# Designing a nanobody against Imm1

The target was the immunity protein Imm1 from Actinoplanes: MSAHEIYDLVDGIALVIAGWDPGHGSYYVHIYEDGDAWPCPSIELGDDATPITEPEWVLDILDGYATAPEGFVETLRADAEKEGVSDMQAMLAVAQPLSAAYQLSETEVPF

The starting nanobody, numbered sequentially rather than by an antibody scheme: QVQLQESGGGLVQAGGSLRLSCAASGNIRSYNLMGWYRQAPGKEREFVAAITRKGRTQYADSVKGRFTISRDNAKNTVYLQMNSLKPEDTAVYYCASGYRKYWGQGTQVTVSS

A model of the two together, with the target as the first chain:
């Protein structure tokens, strides 16, 4: 899991962290406003409920909160290429809940 | 504080279309990422589509090519155009802010064969 703190923040923003989460196969963005208590950010994106699959989305989300450093899209893309997805590709691309007990599970409908 | 109000759900025949609306009130900055989720009976709530304030979109694979998310930032409103509806699209559809802290009450979509 990569984590990049963004330092060029808009007034009223206390902490911004973004990176790649191989556990969700997703980029993520956490934005803490002034007065937020750790670990409860006002904005928490990039999980199963709100997946971020393209690094350009991170910059779109940051708009109005922070200014990412030059080349940040390339940094995020490199993180994802390096770390990949920690859960099985088979779980994301093929059905696995019926596992090896099914004779030919790779042909079954996924979740 | 943010309030979200869905509308446009209903009963429709397979192959039909519906357009959902989500009117939002409160601080427009809180709507940078808006999305639609759905929950069928006995299942977990699942992602359907999302849109950023700048118009970048993302869709669940199961709805790509059939559903279109759009927004009107002047009206604080997000839309989901649902075409070629299938019985498996039957669910309660929820509008959410990108924070997922704020959800609408949901609107029922029922697709009959």

Every structure and binding outcome described here was predicted by computation, not measured.

## 1. N32F/T52F

The first variant put phenylalanines in place of the binder's polar N32 in CDR1 and T52 in CDR2. Its parent, meaning the best design so far, was the starting nanobody, which had no reliable placement on the target and so no assignable contacts. Adding N32F/T52F was predicted to make binding weaker. The variant's placement was also uncertain, leaving the loss unexplained.

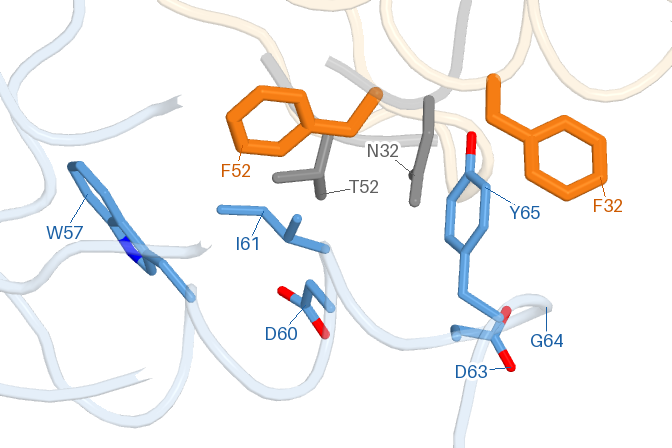
N32F/T52F near target W57, D60, I61 and Y65, with old side chains gray, new ones orange and target residues blue. Throughout, dashed lines are the polar contacts of just the one model drawn; the description keeps to bonds found in a majority of the models.

## 2. L33I/Q58F

This variant moved the side-chain branch closer to the backbone at binder position 33 in CDR1 and replaced an amide with an aromatic ring at 58 in CDR2. Neither old residue had known partners. There was reason to expect weaker binding from the pair. No dependable complex emerged, and the two effects could not be separated.

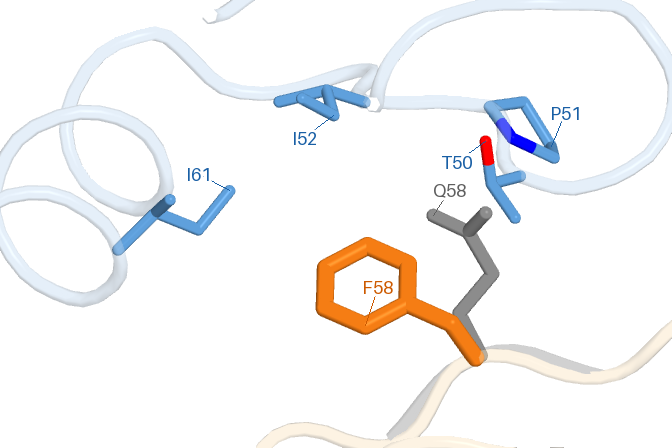
Q58F near target T50, P51, I52 and I61, with the old binder overlaid on the new pose.

## 3. R29Y/T57Q

The binder's R29 in CDR1 became an uncharged tyrosine, and its T57 in CDR2 a longer glutamine. Their contacts in the parent were unknown. Introducing R29Y/T57Q decreased the predicted affinity. The binding geometry remained unresolved and offered no explanation.

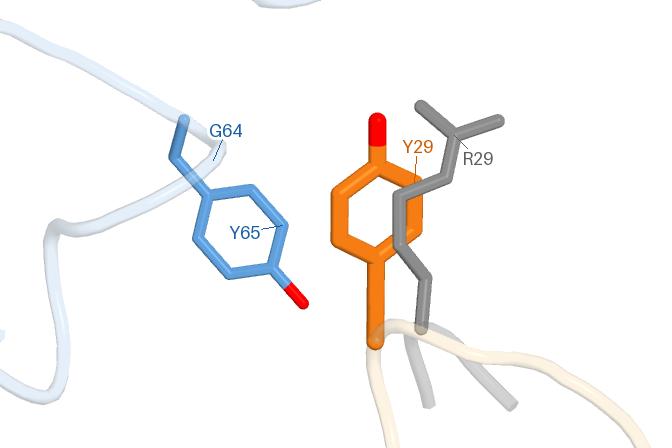
R29Y beside target G64 and Y65.

## 4. R56P

Proline replaced the binder's R56 in CDR2, which had no established partner. In the predictions, the R56P variant performed worse than the parent. Proline removes a charge and restricts the backbone, but without a trustworthy pose neither effect could be singled out.

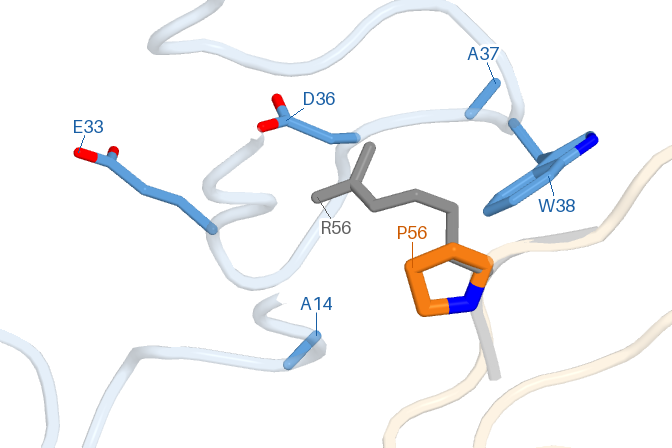
R56P near target E33, D36, A37 and W38, with the old binder superimposed on the new pose.

## 5. Y99F

This substitution removed the hydroxyl from the binder's Y99 in CDR3, whose surroundings were likewise undefined. Adding Y99F was expected to leave binding about the same. Neither design had a clear position on the target, so the tie said little about the hydroxyl. The starting nanobody remained the parent.

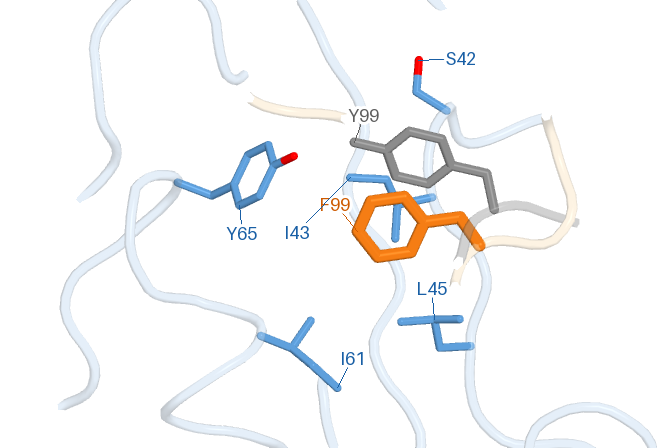
Y99F among target S42, I43, L45, I61 and Y65.

## 6. R53S/R100K

Two binder arginines without assignable contacts were replaced: R53 in CDR2 by a small serine, and R100 in CDR3 by lysine, which kept the charge. There was reason to expect much stronger binding from R53S/R100K, and both substitutions were carried forward in the new parent.

A credible pose now appeared. The binder's K100 lay against S42 in a target strand, and their backbones were hydrogen-bonded, while the binder's S53 only grazed target D60. Shedding bulky guanidinium groups may have let the loops settle, although this variant alone could not divide the credit.

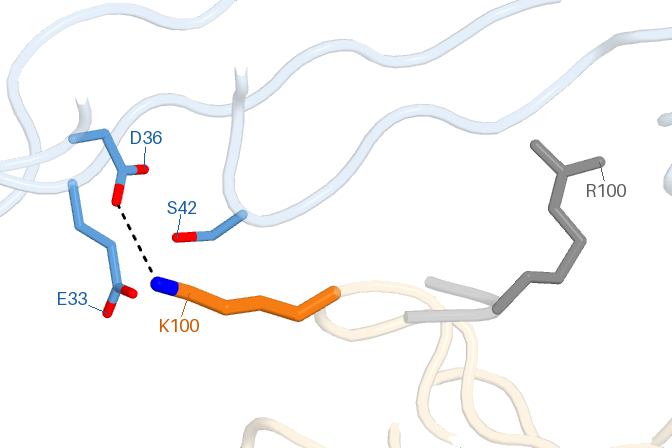
R100K with target E33, D36 and S42, the old binder laid over the new pose.

## 7. Y99F

Y99F was now tested in the new parent, where the binder's Y99 hydrogen-bonded to target E33 and rested against E33, S42 and I43. Introducing it sharply decreased the predicted affinity, and the pose became unreliable.

Phenylalanine keeps the ring but cannot donate a hydrogen bond to a carboxylate, so the link to target E33 probably mattered. The same substitution may have looked neutral in variant 5 because that parent had no settled interface to lose.

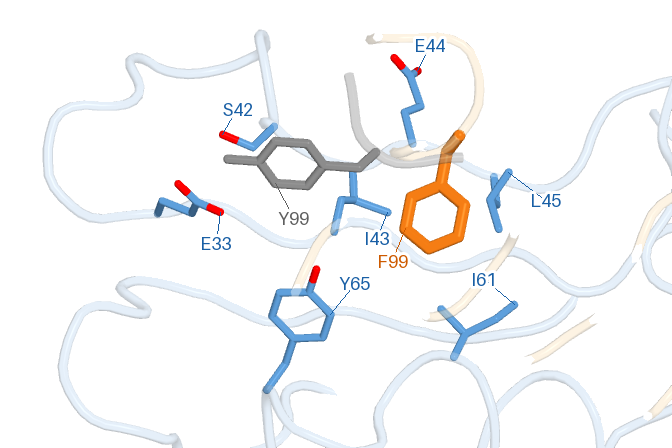
Y99F among target E33, S42, I43, E44, L45, I61 and Y65.

## 8. R29Y/K100D

The binder's R29 formed a salt bridge with target E33, hydrogen-bonded to the backbone of G64, and packed on Y65, to which its own backbone was also bonded. K100 paired with target S42. R29Y removed one positive charge, and K100D reversed the other. The variant was predicted to perform far worse than the parent.

No convincing pose remained. Losing a salt bridge and bringing aspartate toward an acidic surface were both plausible causes.

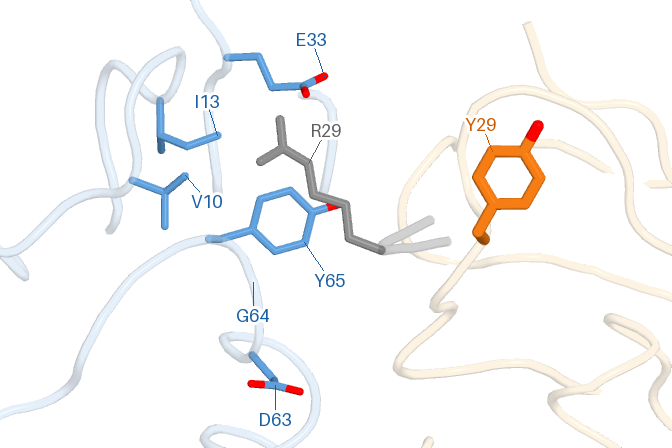
R29Y near target E33, G64 and Y65, with the variant overlaid on the parent's pose.

## 9. Q58L

The binder's Q58 hydrogen-bonded to target T53 and lay against target W57. Leucine offered similar bulk without the amide. Adding Q58L was predicted to make binding weaker.

L58 packed on target I52 and W57, but the hydrogen bond was gone and the pose shifted. Binder R29 gained contact with target I13, binder R56 a salt bridge with target E54, and binder Y99 contact with target E44. Meanwhile, R29 lost its bond to target G64, and the binder's L33 and A50 left target L45 and W57, respectively. The amide seemed to hold an alignment that extra hydrophobic contact could not replace.

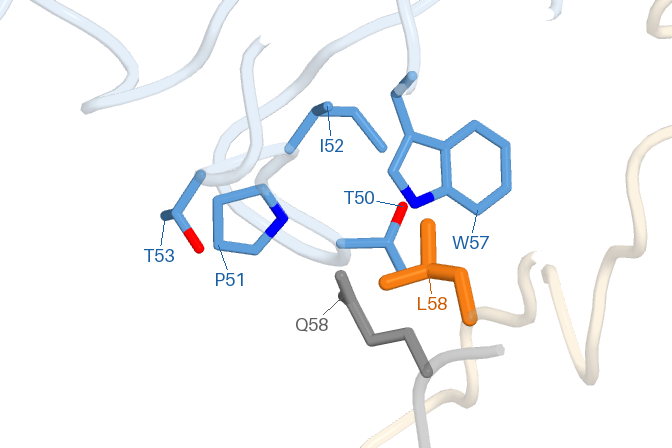
Q58L with target T50, P51, I52, T53 and W57.

## 10. A50V/R56Y

In the binder's CDR2, A50 touched target W57, while R56 lay along target E56 and W57 and formed a salt bridge with D60. There was reason to expect that A50V/R56Y would weaken binding greatly.

The variant could not be placed with confidence. Valine may have crowded the tryptophan, and tyrosine could not supply the salt bridge, but neither substitution was tested alone.

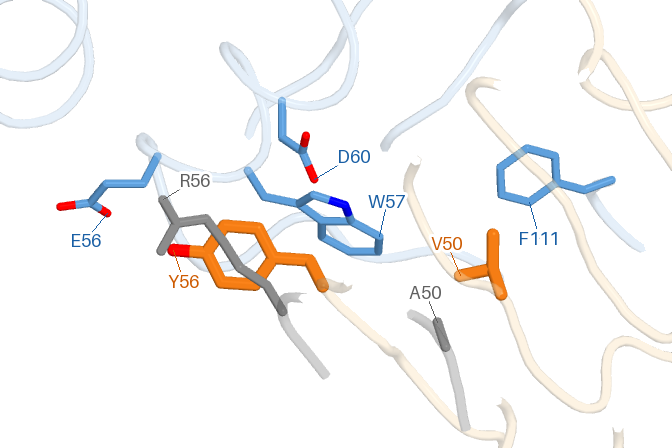
A50V/R56Y with target E56, W57, D60 and F111.

## 11. Q58I

Isoleucine replaced the binder's Q58, the partner of target T53 and W57. Introducing Q58I greatly decreased the predicted affinity and left no reliable pose.

Like leucine, isoleucine lacks a side-chain hydrogen-bonding group. Its branch next to the backbone may also have fitted poorly, which would account for the larger loss.

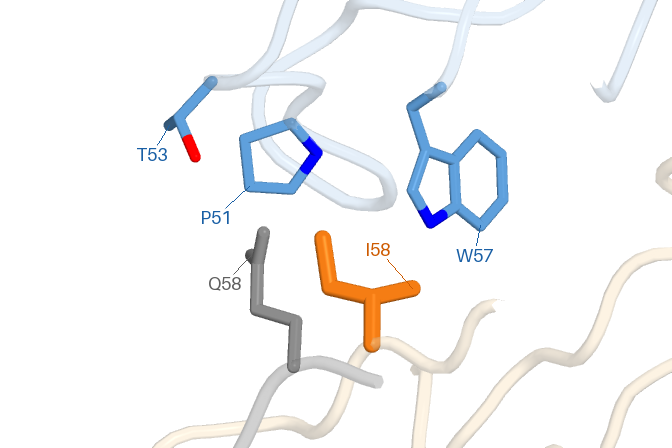
Q58I beside target P51, T53 and W57.

## 12. R29Q/N32R

This pair moved a positive charge along CDR1. The binder's R29 had engaged target E33, G64 and Y65. Its N32 had packed on target I61 and hydrogen-bonded to the backbone of D60, I61 and D63, at the end of a helix. In the predictions, R29Q/N32R performed far worse than the parent.

The pose was no longer defined. Glutamine could not form the salt bridge, and arginine was probably too long to reproduce asparagine's close backbone bonds. Either change might have been enough.

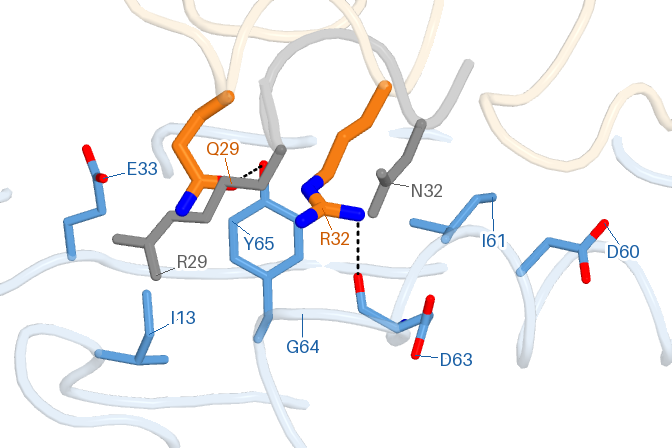
R29Q/N32R with target E33, D60, I61, D63, G64 and Y65.

## 13. R56V/G98I

Branched hydrophobic residues replaced the binder's R56, which contacted target E56, W57 and D60, and its G98 in CDR3, which just brushed target S42, I43 and L45. Adding R56V/G98I was predicted to make binding much weaker.

No dependable complex was found. Valine gave up arginine's reach and charge, while isoleucine may have overfilled the space beside the target strand. Their separate costs were unknown.

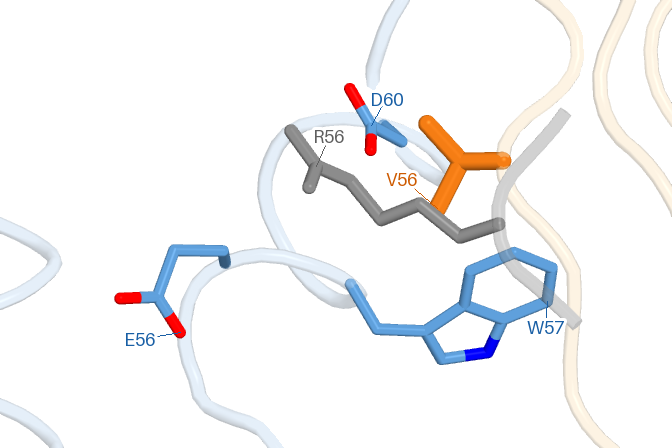
R56V near target E56, W57 and D60.

## 14. Q58R/Y99F

Here the binder's Q58, bonded to target T53, and Y99, bonded to target E33, were changed together. There was reason to expect much weaker binding from Q58R/Y99F.

This variant did have a pose. Binder R58 stayed against target W57 and hydrogen-bonded to the backbone of P51. Binder F99 retained packing on target I43 but lost E33 and S42. Since Y99F alone had been very costly in this parent, it could explain the result, leaving arginine's effect unclear.

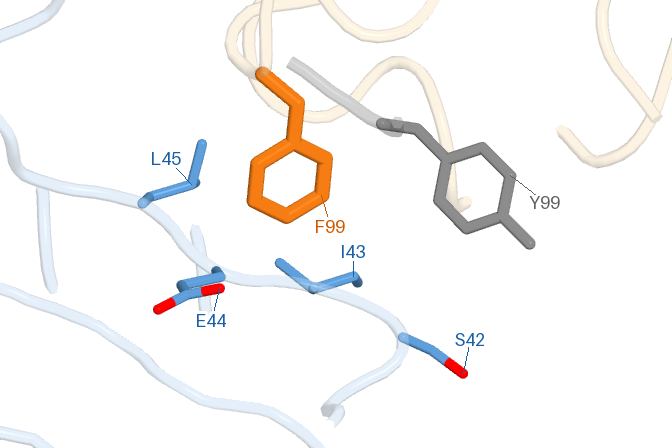
Y99F with target S42, I43, E44 and L45, the old binder overlaid on the new pose.

## 15. R56H

Histidine, shorter and mostly neutral, replaced the binder's R56, which packed on target E56 and W57 and paired its charge with D60. Introducing R56H decreased the predicted affinity.

H56 still touched target W57, but it lost E56, and the salt bridge with D60 became a hydrogen bond. Elsewhere, binder K100 gained a hydrogen bond to target S42, and binder W103 touched target V109. These gains apparently did not make up for arginine's length and charge, in keeping with the other losses involving this position.

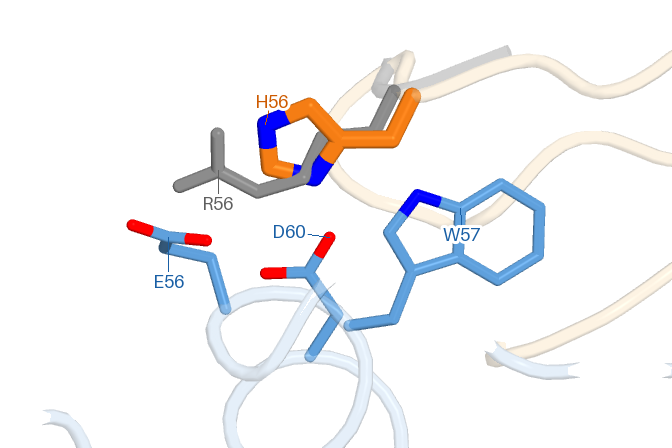
R56H with target E56, W57 and D60.

## 16. K100R

This substitution restored the original arginine at binder position 100, where lysine had packed on target S42 and paired with its backbone. S53 stayed in the binder. The K100R variant was predicted to perform far worse than the parent, and it had no secure pose.

Lysine was therefore needed for the predicted gain in variant 6, though whether serine also helped remained open. Charge alone was insufficient. Arginine's broader tip may have fitted badly, but the contacts did not show why, since arginine can make the same backbone bond.

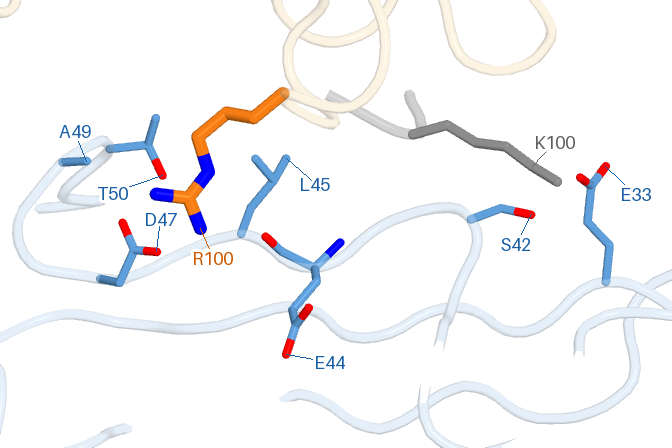
K100R near target E33, S42, E44 and L45, with the variant superimposed on the parent's pose.

## 17. L33H/T52K

The binder's L33 packed on target L45 and W57. Its T52 lay against target W57 and D60 and hydrogen-bonded to the latter. Adding L33H/T52K was predicted to make binding much weaker.

The variant's position became uncertain. Histidine brought polarity to a hydrophobic patch, and lysine, despite a charge complementary to D60, may have been too long for threonine's place. Neither could be held solely responsible.

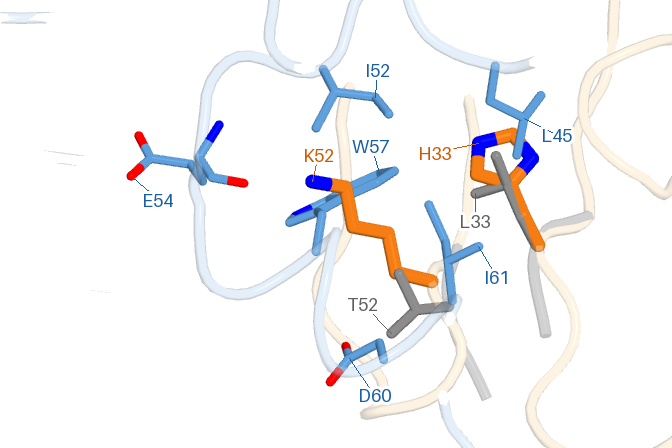
L33H/T52K near target L45, W57, D60 and I61, with the variant laid over the parent's pose.

## 18. L33V

Valine shortened the binder's L33, which rested on target L45 and W57, while keeping it hydrophobic. There was reason to expect stronger binding from L33V, and it was retained.

V33 kept both contacts and also packed on target I61. The compact side chain probably let the binder sit more snugly on this patch. Isoleucine had given no benefit in variant 2, but it was larger, accompanied by Q58F, and tested in a parent without a settled pose.

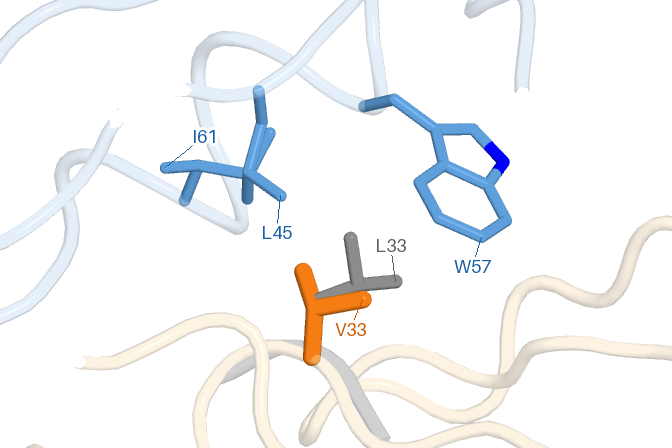
L33V against target L45, W57 and I61.

## What the predictions favor against Imm1

The best design carried L33V/R53S/R100K: QVQLQESGGGLVQAGGSLRLSCAASGNIRSYNVMGWYRQAPGKEREFVAAITSKGRTQYADSVKGRFTISRDNAKNTVYLQMNSLKPEDTAVYYCASGYKKYWGQGTQVTVSS

It was predicted to bind far better than the starting nanobody, with moderate confidence in the modelled interface.

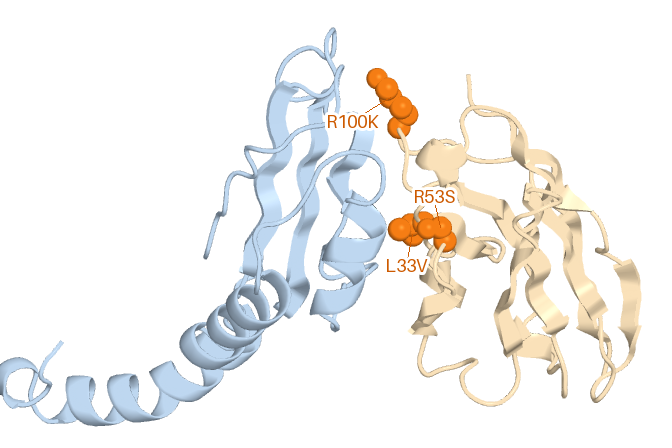
The final complex, with the target pale blue, the binder pale orange and side chains differing from the start as orange spheres.

The predictions favored compact hydrophobic packing surrounded by well-fitted polar groups. On the target's L45, W57 and I61 patch, binder position 33 did best with valine. Single substitutions also supported tyrosine at binder position 99 for its bond to target E33, arginine at 56 for its salt bridge with target D60, and lysine at 100, which in the final model paired with target S42 and formed a salt bridge with D36. Position 58 favored glutamine, which packed on target W57 and finally bonded to the backbone of P51 rather than to T53.

Evidence for the binder's R29, N32, A50, T52 and G98 came only from paired substitutions. It suggested keeping a positive charge for target E33, a short amide for the helix end, and small residues at the other three positions. Some final contacts went untested: binder K54 and K101 formed salt bridges with target D63 and E44, respectively, and framework Y37 and F47 contacted target T50.

The predictions argued against trading hydrogen bonds or salt bridges for hydrophobic bulk, enlarging closely packed residues, and treating lysine and arginine as interchangeable on this acidic surface.